Study guide: changes to a minibinder for the SinR family protein from Prevotella

The target is a SinR family protein from Prevotella.

Target sequence, which may be one domain of the protein: MNKLFIISYDLNSIDKDYNGLYQAIKELAPNAWKHPLESLWCISVDENYTANMIFEKLKQAIDSDDRLFIVDITKADRQGWLARDFWSWIKEL

Starting binder, a 90-residue minibinder: SKLLSKEDKKLIKKIIKLAKKMIKLIKKMFKLKKKGASFSEVKAVYKQVRYYFRQALKLIKKIKNPEAKDLTMFDIPDIFQIAMDILYAD

Structures and outcomes alike come from a computer model that judges predicted interfaces; nothing here has been measured.

Round 1. Would changing K to M at position 61 and F to Y at position 74 make the binder better than the starting design, the first incumbent?
Prediction: Probably, yes. The pair becomes part of the incumbent. The start has no reliably placed complex, so its old contacts can't be compared. In the new model, M61 on helix 2 lies against the target's W81, and Y74 on helix 3 lies against the target's R84. A likely reason is that greasy methionine suits a tryptophan surface better than charged lysine does. The changes came together, so neither can claim the gain.

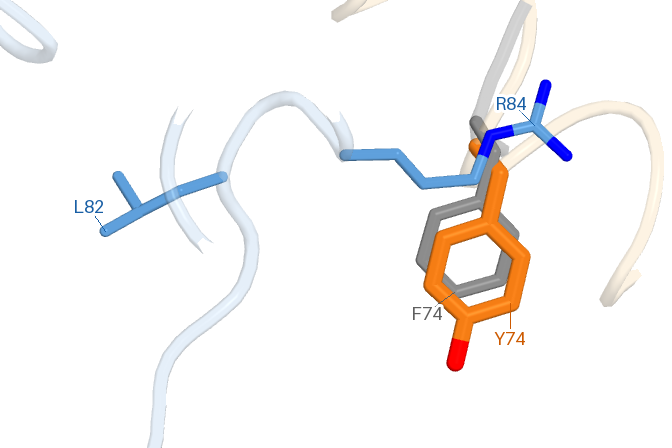
Close-up of the F to Y change at position 74, old side chain gray and new one orange, with the target's L82 and R84 in blue. These views use one predicted model apiece and draw its polar contacts as dashes; some don't hold up in repeat predictions, and the text doesn't count them.

Round 2. Say we engineered P to L at position 77 into the binder. Gain, loss, or no real change in binding?
Prediction: Gain. L77 enters the incumbent. This helix 3 position already touches the target's W81 as proline; as leucine it touches the target's L82 too. Nearby, D70 gains a hydrogen bond to W81, Y74 reaches W81, and F80 reaches E38. In exchange, L57 leaves W81, M73 loses a hydrogen bond from its backbone to W81, and M84 leaves H35. Leucine is probably the better fit because it is greasy and, unlike proline, at home inside a helix.

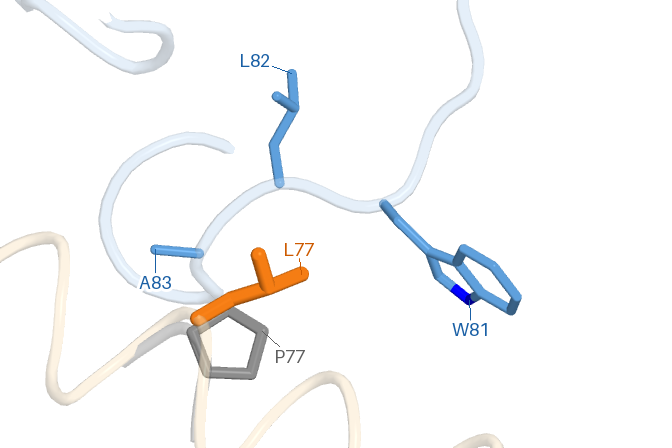
Close-up of the P to L change at position 77, with the target's W81, L82 and A83.

Round 3. Is the effect of L to F at position 77 on affinity positive, negative, or null?
Prediction: Negative, and by a large margin. The incumbent keeps L77. The phenylalanine still touches the target's W81 and L82, just as leucine does, so the direct contacts alone don't show the problem. Around it, though, D70 loses its hydrogen bond to W81 and Y74 no longer touches W81, while F39 picks up the target's Y22. The bulkier ring may be too large for this spot and disturb its neighbors.

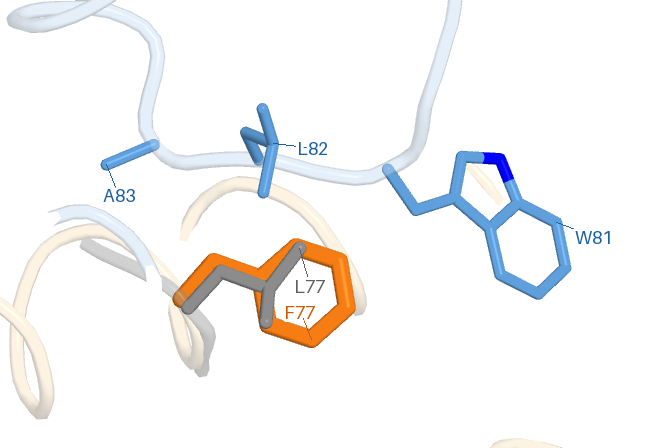
Close-up of the L to F change at position 77, with the target's W81, L82 and A83.

Round 4. Would A to G at position 89 make the binder better?
Prediction: Probably, yes. G89 joins the incumbent. The position sits in the loop after helix 3, at the far end of the chain. Alanine only grazes the target's K26; glycine only grazes K26 and W33. Such faint contacts don't explain the improvement. Glycine is smaller and more flexible, which may let the chain end settle more easily, but that is a guess.

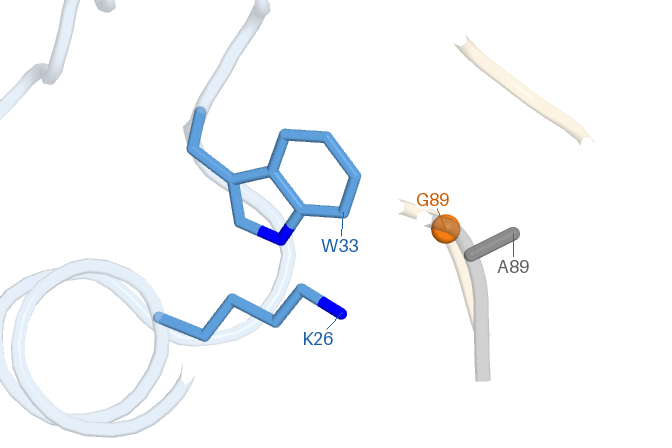
Close-up of the A to G change at position 89, with the target's K26 and W33.

Round 5. Say we engineered R to K at position 50 into the binder. Gain, loss, or no real change in binding?
Prediction: No real change. The incumbent keeps R50. On helix 2, arginine forms a salt bridge with the target's E38. Lysine forms one as well and also lies against E38, while F80 on helix 3 lets go of that same glutamate. The likely reason for the tie is that both side chains carry a positive charge, which is what a negative partner calls for.

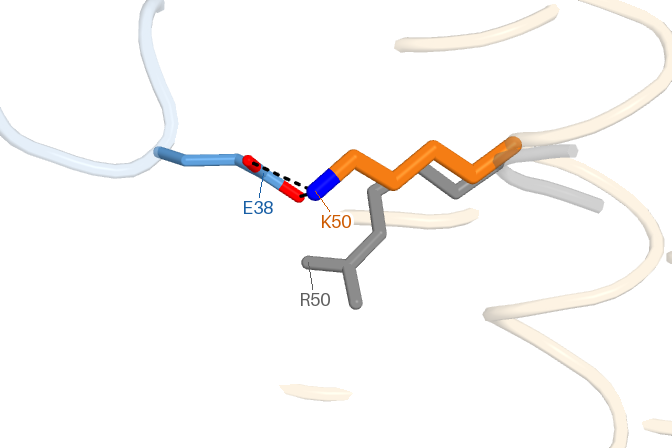
Close-up of the R to K change at position 50, with the target's E38.

Round 6. Is the effect of Y to N at position 74 together with G to Q at position 89 on affinity positive, negative, or null?
Prediction: Negative, and strongly so. The incumbent stays as it is. Y74 touches the target's W81, L82 and R84; N74 keeps only R84. Q89 grazes K26 and W33 much as G89 does. D70 also loses its hydrogen bond to W81, while D90 gains one to the target's Q23. Swapping an aromatic ring for a small polar group probably hurts beside W81 and L82, but the paired changes can't be separated.

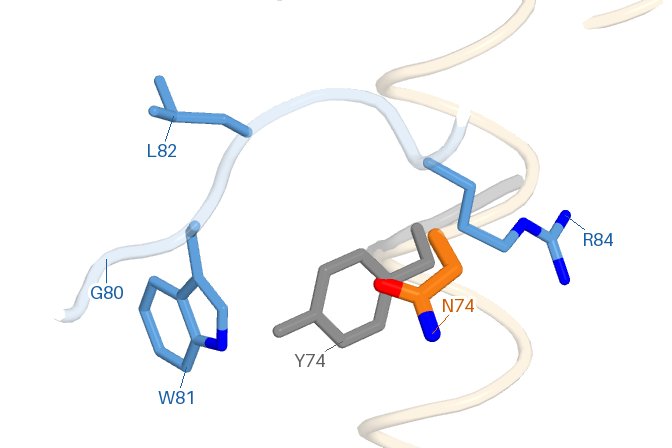
Close-up of the Y to N change at position 74, with the target's G80, W81, L82 and R84.

Round 7. Would L to M at position 77 make the binder better?
Prediction: Probably not; it looks unchanged. L77 stays in the incumbent. Methionine touches the same two target residues as leucine, W81 and L82, and K69 at the start of helix 3 now reaches W81 too. Both side chains are greasy and similar in size, and neither has a ring, which probably explains why one can stand in for the other here.

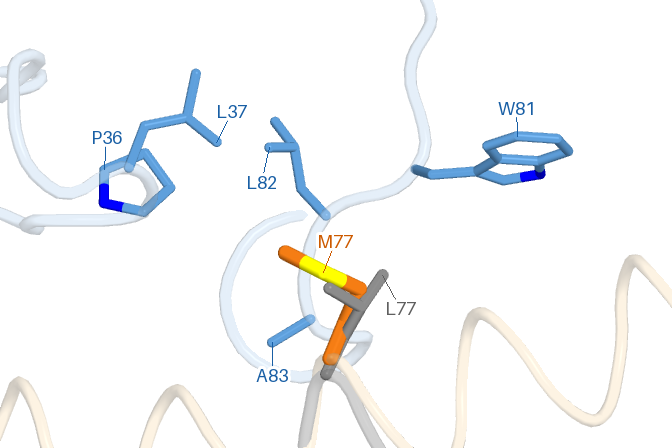
Close-up of the L to M change at position 77, with the target's P36, L37, W81, L82 and A83.

Round 8. Say we engineered D to N at position 70 into the binder. Gain, loss, or no real change in binding?
Prediction: No real change. D70 stays in the incumbent. On helix 3, aspartate makes a hydrogen bond to the target's W81, and asparagine makes one too. Elsewhere, F39 on helix 2 comes to rest against the target's Y22. The two side chains are almost the same size and both are polar, so the hydrogen bond seems to matter here more than the negative charge does.

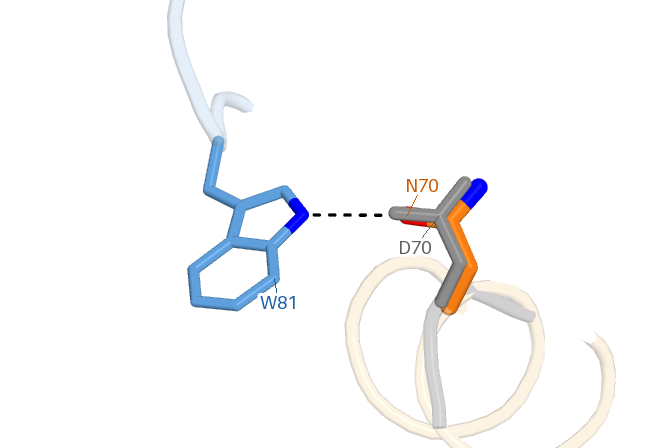
Close-up of the D to N change at position 70, with the target's W81.

Round 9. Is the effect of D to L at position 70 on affinity positive, negative, or null?
Prediction: Negative. The incumbent keeps D70. The hydrogen bond to the target's W81 disappears, and L70 finds no lasting contact with the target in its place. Two neighbors slip as well: Y74 leaves W81 and F80 leaves E38, though F39 gains Y22. The simplest reading is that leucine has no polar group with which to replace the lost bond.

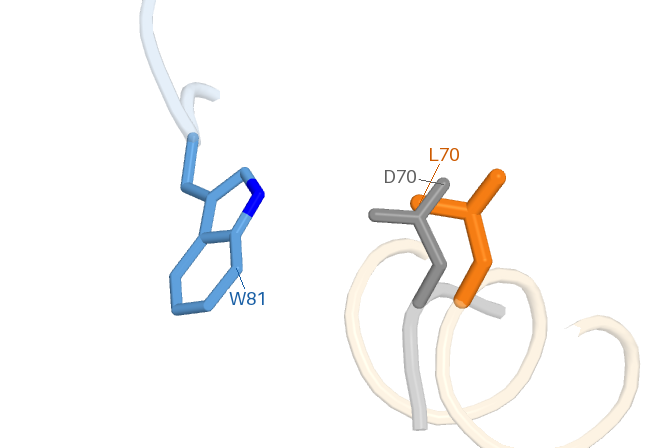
Close-up of the D to L change at position 70, with the target's W81.

Round 10. Would M to E at position 73 make the binder better?
Prediction: Probably not; it looks far worse. M73 stays in the incumbent. This helix 3 side chain lies against the target's W81, and glutamate still touches it. What goes missing is nearby: M61 no longer touches W81, and D70 loses its hydrogen bond to it. F39 gains Y22. A charged group is probably a poor substitute for a greasy one against the broad face of a tryptophan.

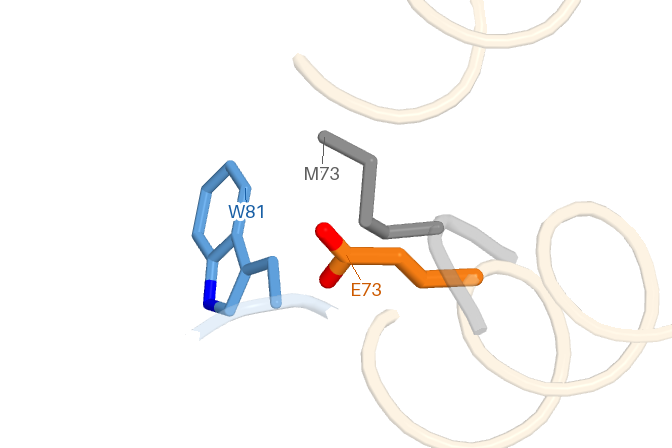
Close-up of the M to E change at position 73, with the target's W81.

Round 11. Say we engineered D to G at position 75 and Q to G at position 81 into the binder. Gain, loss, or no real change in binding?
Prediction: Loss. The incumbent keeps D75 and Q81, both on helix 3. D75 forms a salt bridge with the target's R84, which G75 merely grazes. The side chain of Q81 makes a hydrogen bond to the backbone of H35 and lies against A83; G81 holds on to neither. F39 gains Y22 and M84 gains H35. Glycine has no side chain to make such contacts, though how much each change costs is not resolved.

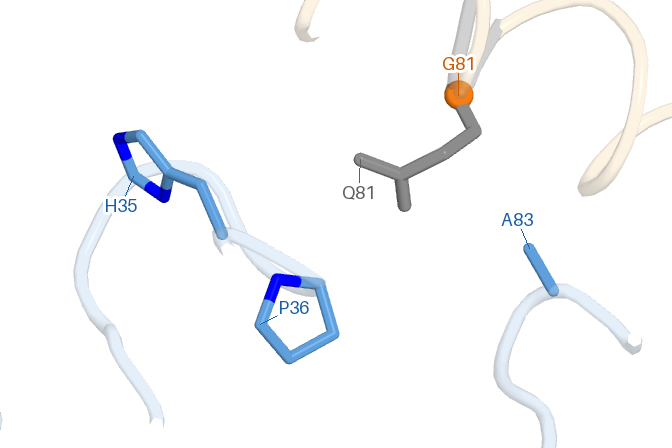
Close-up of the Q to G change at position 81, with the target's H35, P36 and A83.

Round 12. Is the effect of Y to L at position 46 on affinity positive, negative, or null?
Prediction: Positive. L46 enters the incumbent. The contacts would suggest otherwise: on helix 2, tyrosine lies against the target's E38 and makes a hydrogen bond to it, while leucine only brushes past. Elsewhere, F39 reaches Y22, and M84 gains H35 but gives up L37. These small shifts don't clearly account for the improvement, so the cause stays open.

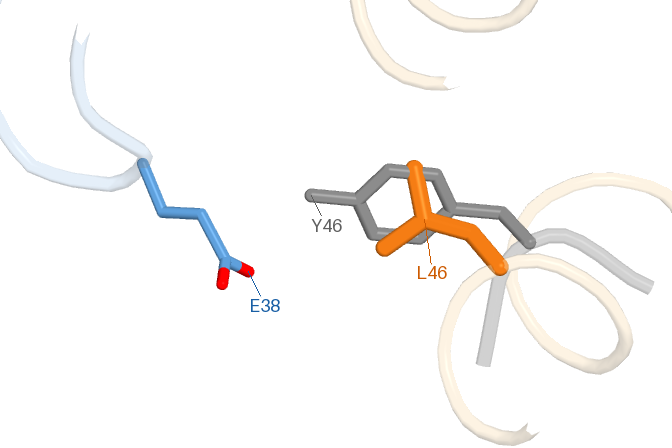
Close-up of the Y to L change at position 46, with the target's E38.

Round 13. Would D to T at position 78 make the binder better?
Prediction: Probably not; it looks far worse. D78 stays in the incumbent. On helix 3, aspartate forms a salt bridge with the target's R84, lies against it, and makes a hydrogen bond to its backbone. Threonine keeps only that hydrogen bond. L71 gains a bond from its own backbone to R84, and the Y74 side chain gains one to the backbone of G80, while F80 leaves E38. Threonine carries no charge, so it can't replace the salt bridge, a likely source of the loss.

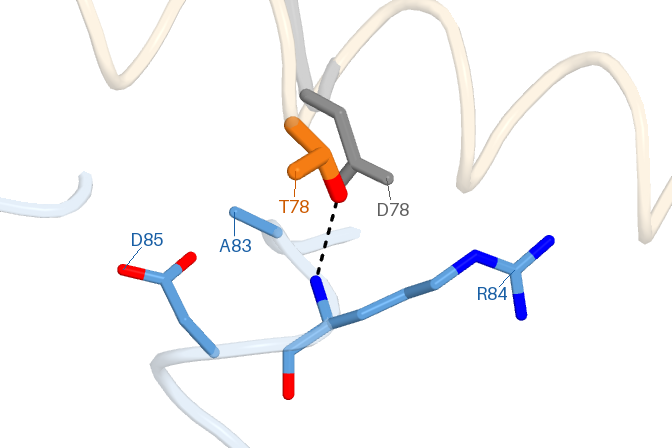
Close-up of the D to T change at position 78, with the target's A83, R84 and D85.

Round 14. Say we engineered Y to T at position 88 into the binder. Gain, loss, or no real change in binding?
Prediction: Loss. The incumbent keeps Y88. At the end of helix 3, tyrosine touches the target's Y22, H35 and W41, and its backbone makes a hydrogen bond to K26. Threonine is modelled with all of these contacts, and there are even new ones: F39 meets D17 and N19, and the K43 side chain bonds to the backbone of K16. Threonine is smaller and lacks a ring, so it probably covers the aromatic residues less fully.

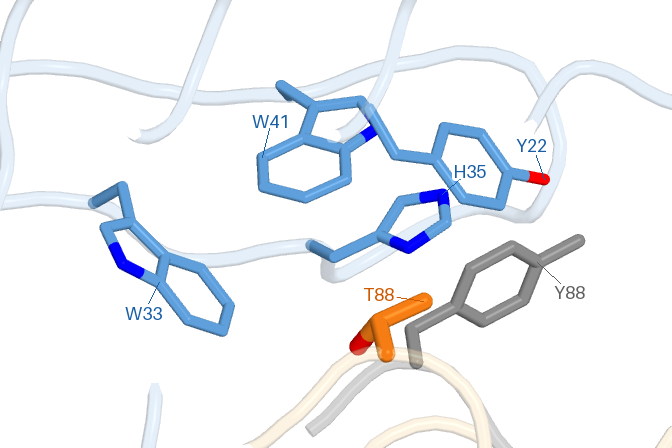
Close-up of the Y to T change at position 88, with the target's Y22, W33, H35 and W41.

Round 15. Is the effect of D to F at position 78 on affinity positive, negative, or null?
Prediction: Negative, by a wide margin. D78 stays in the incumbent. All of its contacts with the target's R84 vanish, including the salt bridge and the hydrogen bond to the backbone, and F78 just grazes A83. The damage spreads: D75 loses its own salt bridge with R84, and Y74 leaves W81. A large, greasy ring can't offer the negative charge that pairs with an arginine, which is probably much of the trouble.

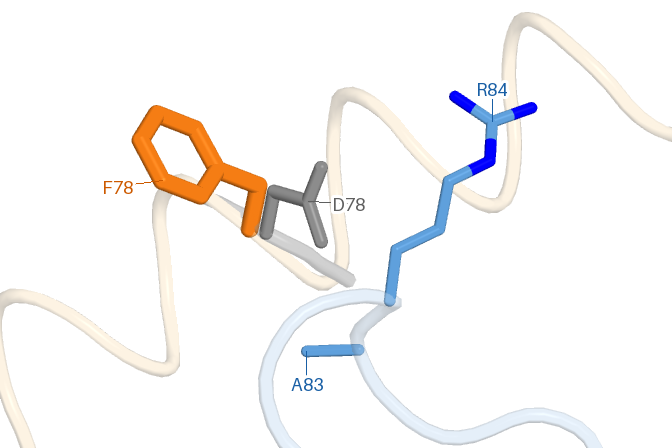
Close-up of the D to F change at position 78, with the target's A83 and R84.

Round 16. Would Q to V at position 81 make the binder better?
Prediction: Probably not; it looks worse. The incumbent keeps Q81. Valine still lies against the target's A83, and L77 now touches A83 too, but the hydrogen bond from the glutamine side chain to the backbone of H35 is gone. Since valine is greasy and can't make that bond, its loss is the likely reason, and the extra contact with A83 doesn't seem to make up for it.

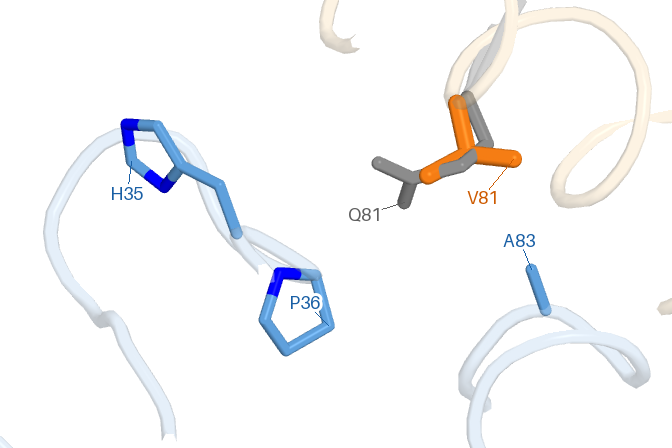
Close-up of the Q to V change at position 81, with the target's H35, P36 and A83.

Round 17. Say we engineered F to W at position 80 into the binder. Gain, loss, or no real change in binding?
Prediction: No real change. F80 stays in the incumbent. On helix 3, phenylalanine lies against the target's E38, and tryptophan does the same, with no other contact shifting. Both are large aromatic side chains, so the spot probably accepts either one, and the extra size of tryptophan buys nothing visible.

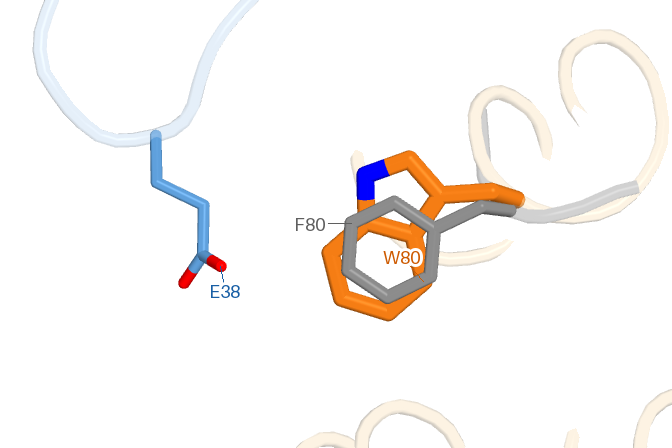
Close-up of the F to W change at position 80, with the target's E38.

Round 18. Is the effect of L to M at position 77, now tried in the incumbent that carries L46, positive, negative, or null for affinity?
Prediction: Null. L77 stays. As in round 7, methionine touches the target's W81 and L82 just as leucine does. This time the side chain of Y74 also gains a hydrogen bond to the backbone of G80, with no visible benefit. The same reading fits: two greasy, ringless side chains of similar size are interchangeable here.

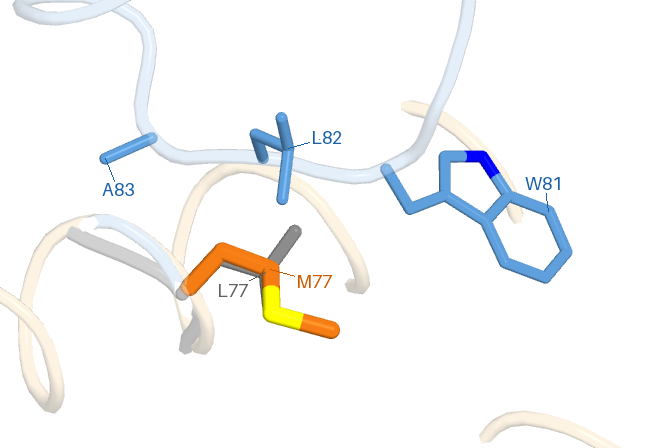
Close-up of the L to M change at position 77, with the target's W81, L82 and A83.

Round 19. Would D to E at position 78 make the binder better?
Prediction: Probably not; it looks far worse. The incumbent keeps D78. Glutamate has the same charge as aspartate and keeps the hydrogen bond to the backbone of the target's R84, but the salt bridge with R84 is lost. The longer side chain now lies against A83 and brings its negative charge close to the target's D85. Like charges repel, so this is a plausible reason for the drop.

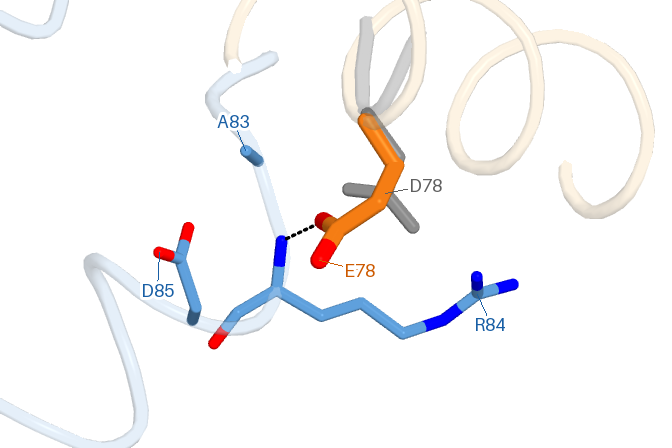
Close-up of the D to E change at position 78, with the target's A83, R84 and D85.

The best design overall is the incumbent from round 12, carrying M61, Y74, L77, G89 and L46. It is predicted to be far better than the start, and its modelled interface is a confident one.

Final binder: SKLLSKEDKKLIKKIIKLAKKMIKLIKKMFKLKKKGASFSEVKAVLKQVRYYFRQALKLIMKIKNPEAKDLTMYDILDIFQIAMDILYGD

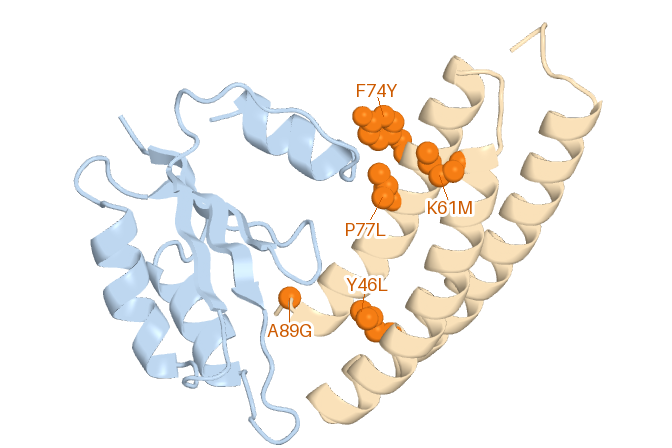
The whole final complex, target pale blue and binder pale orange, with the side chains that differ from the start shown as orange spheres.

What this target wants from a binder

The predictions favor a helix 3 that carries most of the interface, with helix 2 in support. Around the target's W81 and L82, they favor greasy side chains: L or M at position 77, but not the bulkier F, and M rather than E at position 73. M61 and Y74 also lie here, though each was tested only alongside another change. Position 70 wants a small polar side chain, D or N, that can make a hydrogen bond to W81; L falls short.

The target's R84 calls for negative charge. Position 78 is the strictest of those tested: D is favored, while T, F and even E are all predicted to be far worse. D75 also pairs with R84, but its replacement was tested only in a pair.

Near the target's H35 and A83, position 81 favors Q, which can make a hydrogen bond to the backbone of H35. At E38, either positive residue, R or K, serves at position 50, and either F or W serves at position 80. Position 88 favors a Y against Y22, H35 and W41, rather than a small T.

Two preferences come without a clear reason in the contacts: L over Y at position 46, and G over A at position 89.

What to avoid, then, is a charge against W81, extra bulk at position 77, the loss of a polar group that bonds to the target, and any replacement of D78. All of this is what a model expects; whether any of these designs really binds is unknown.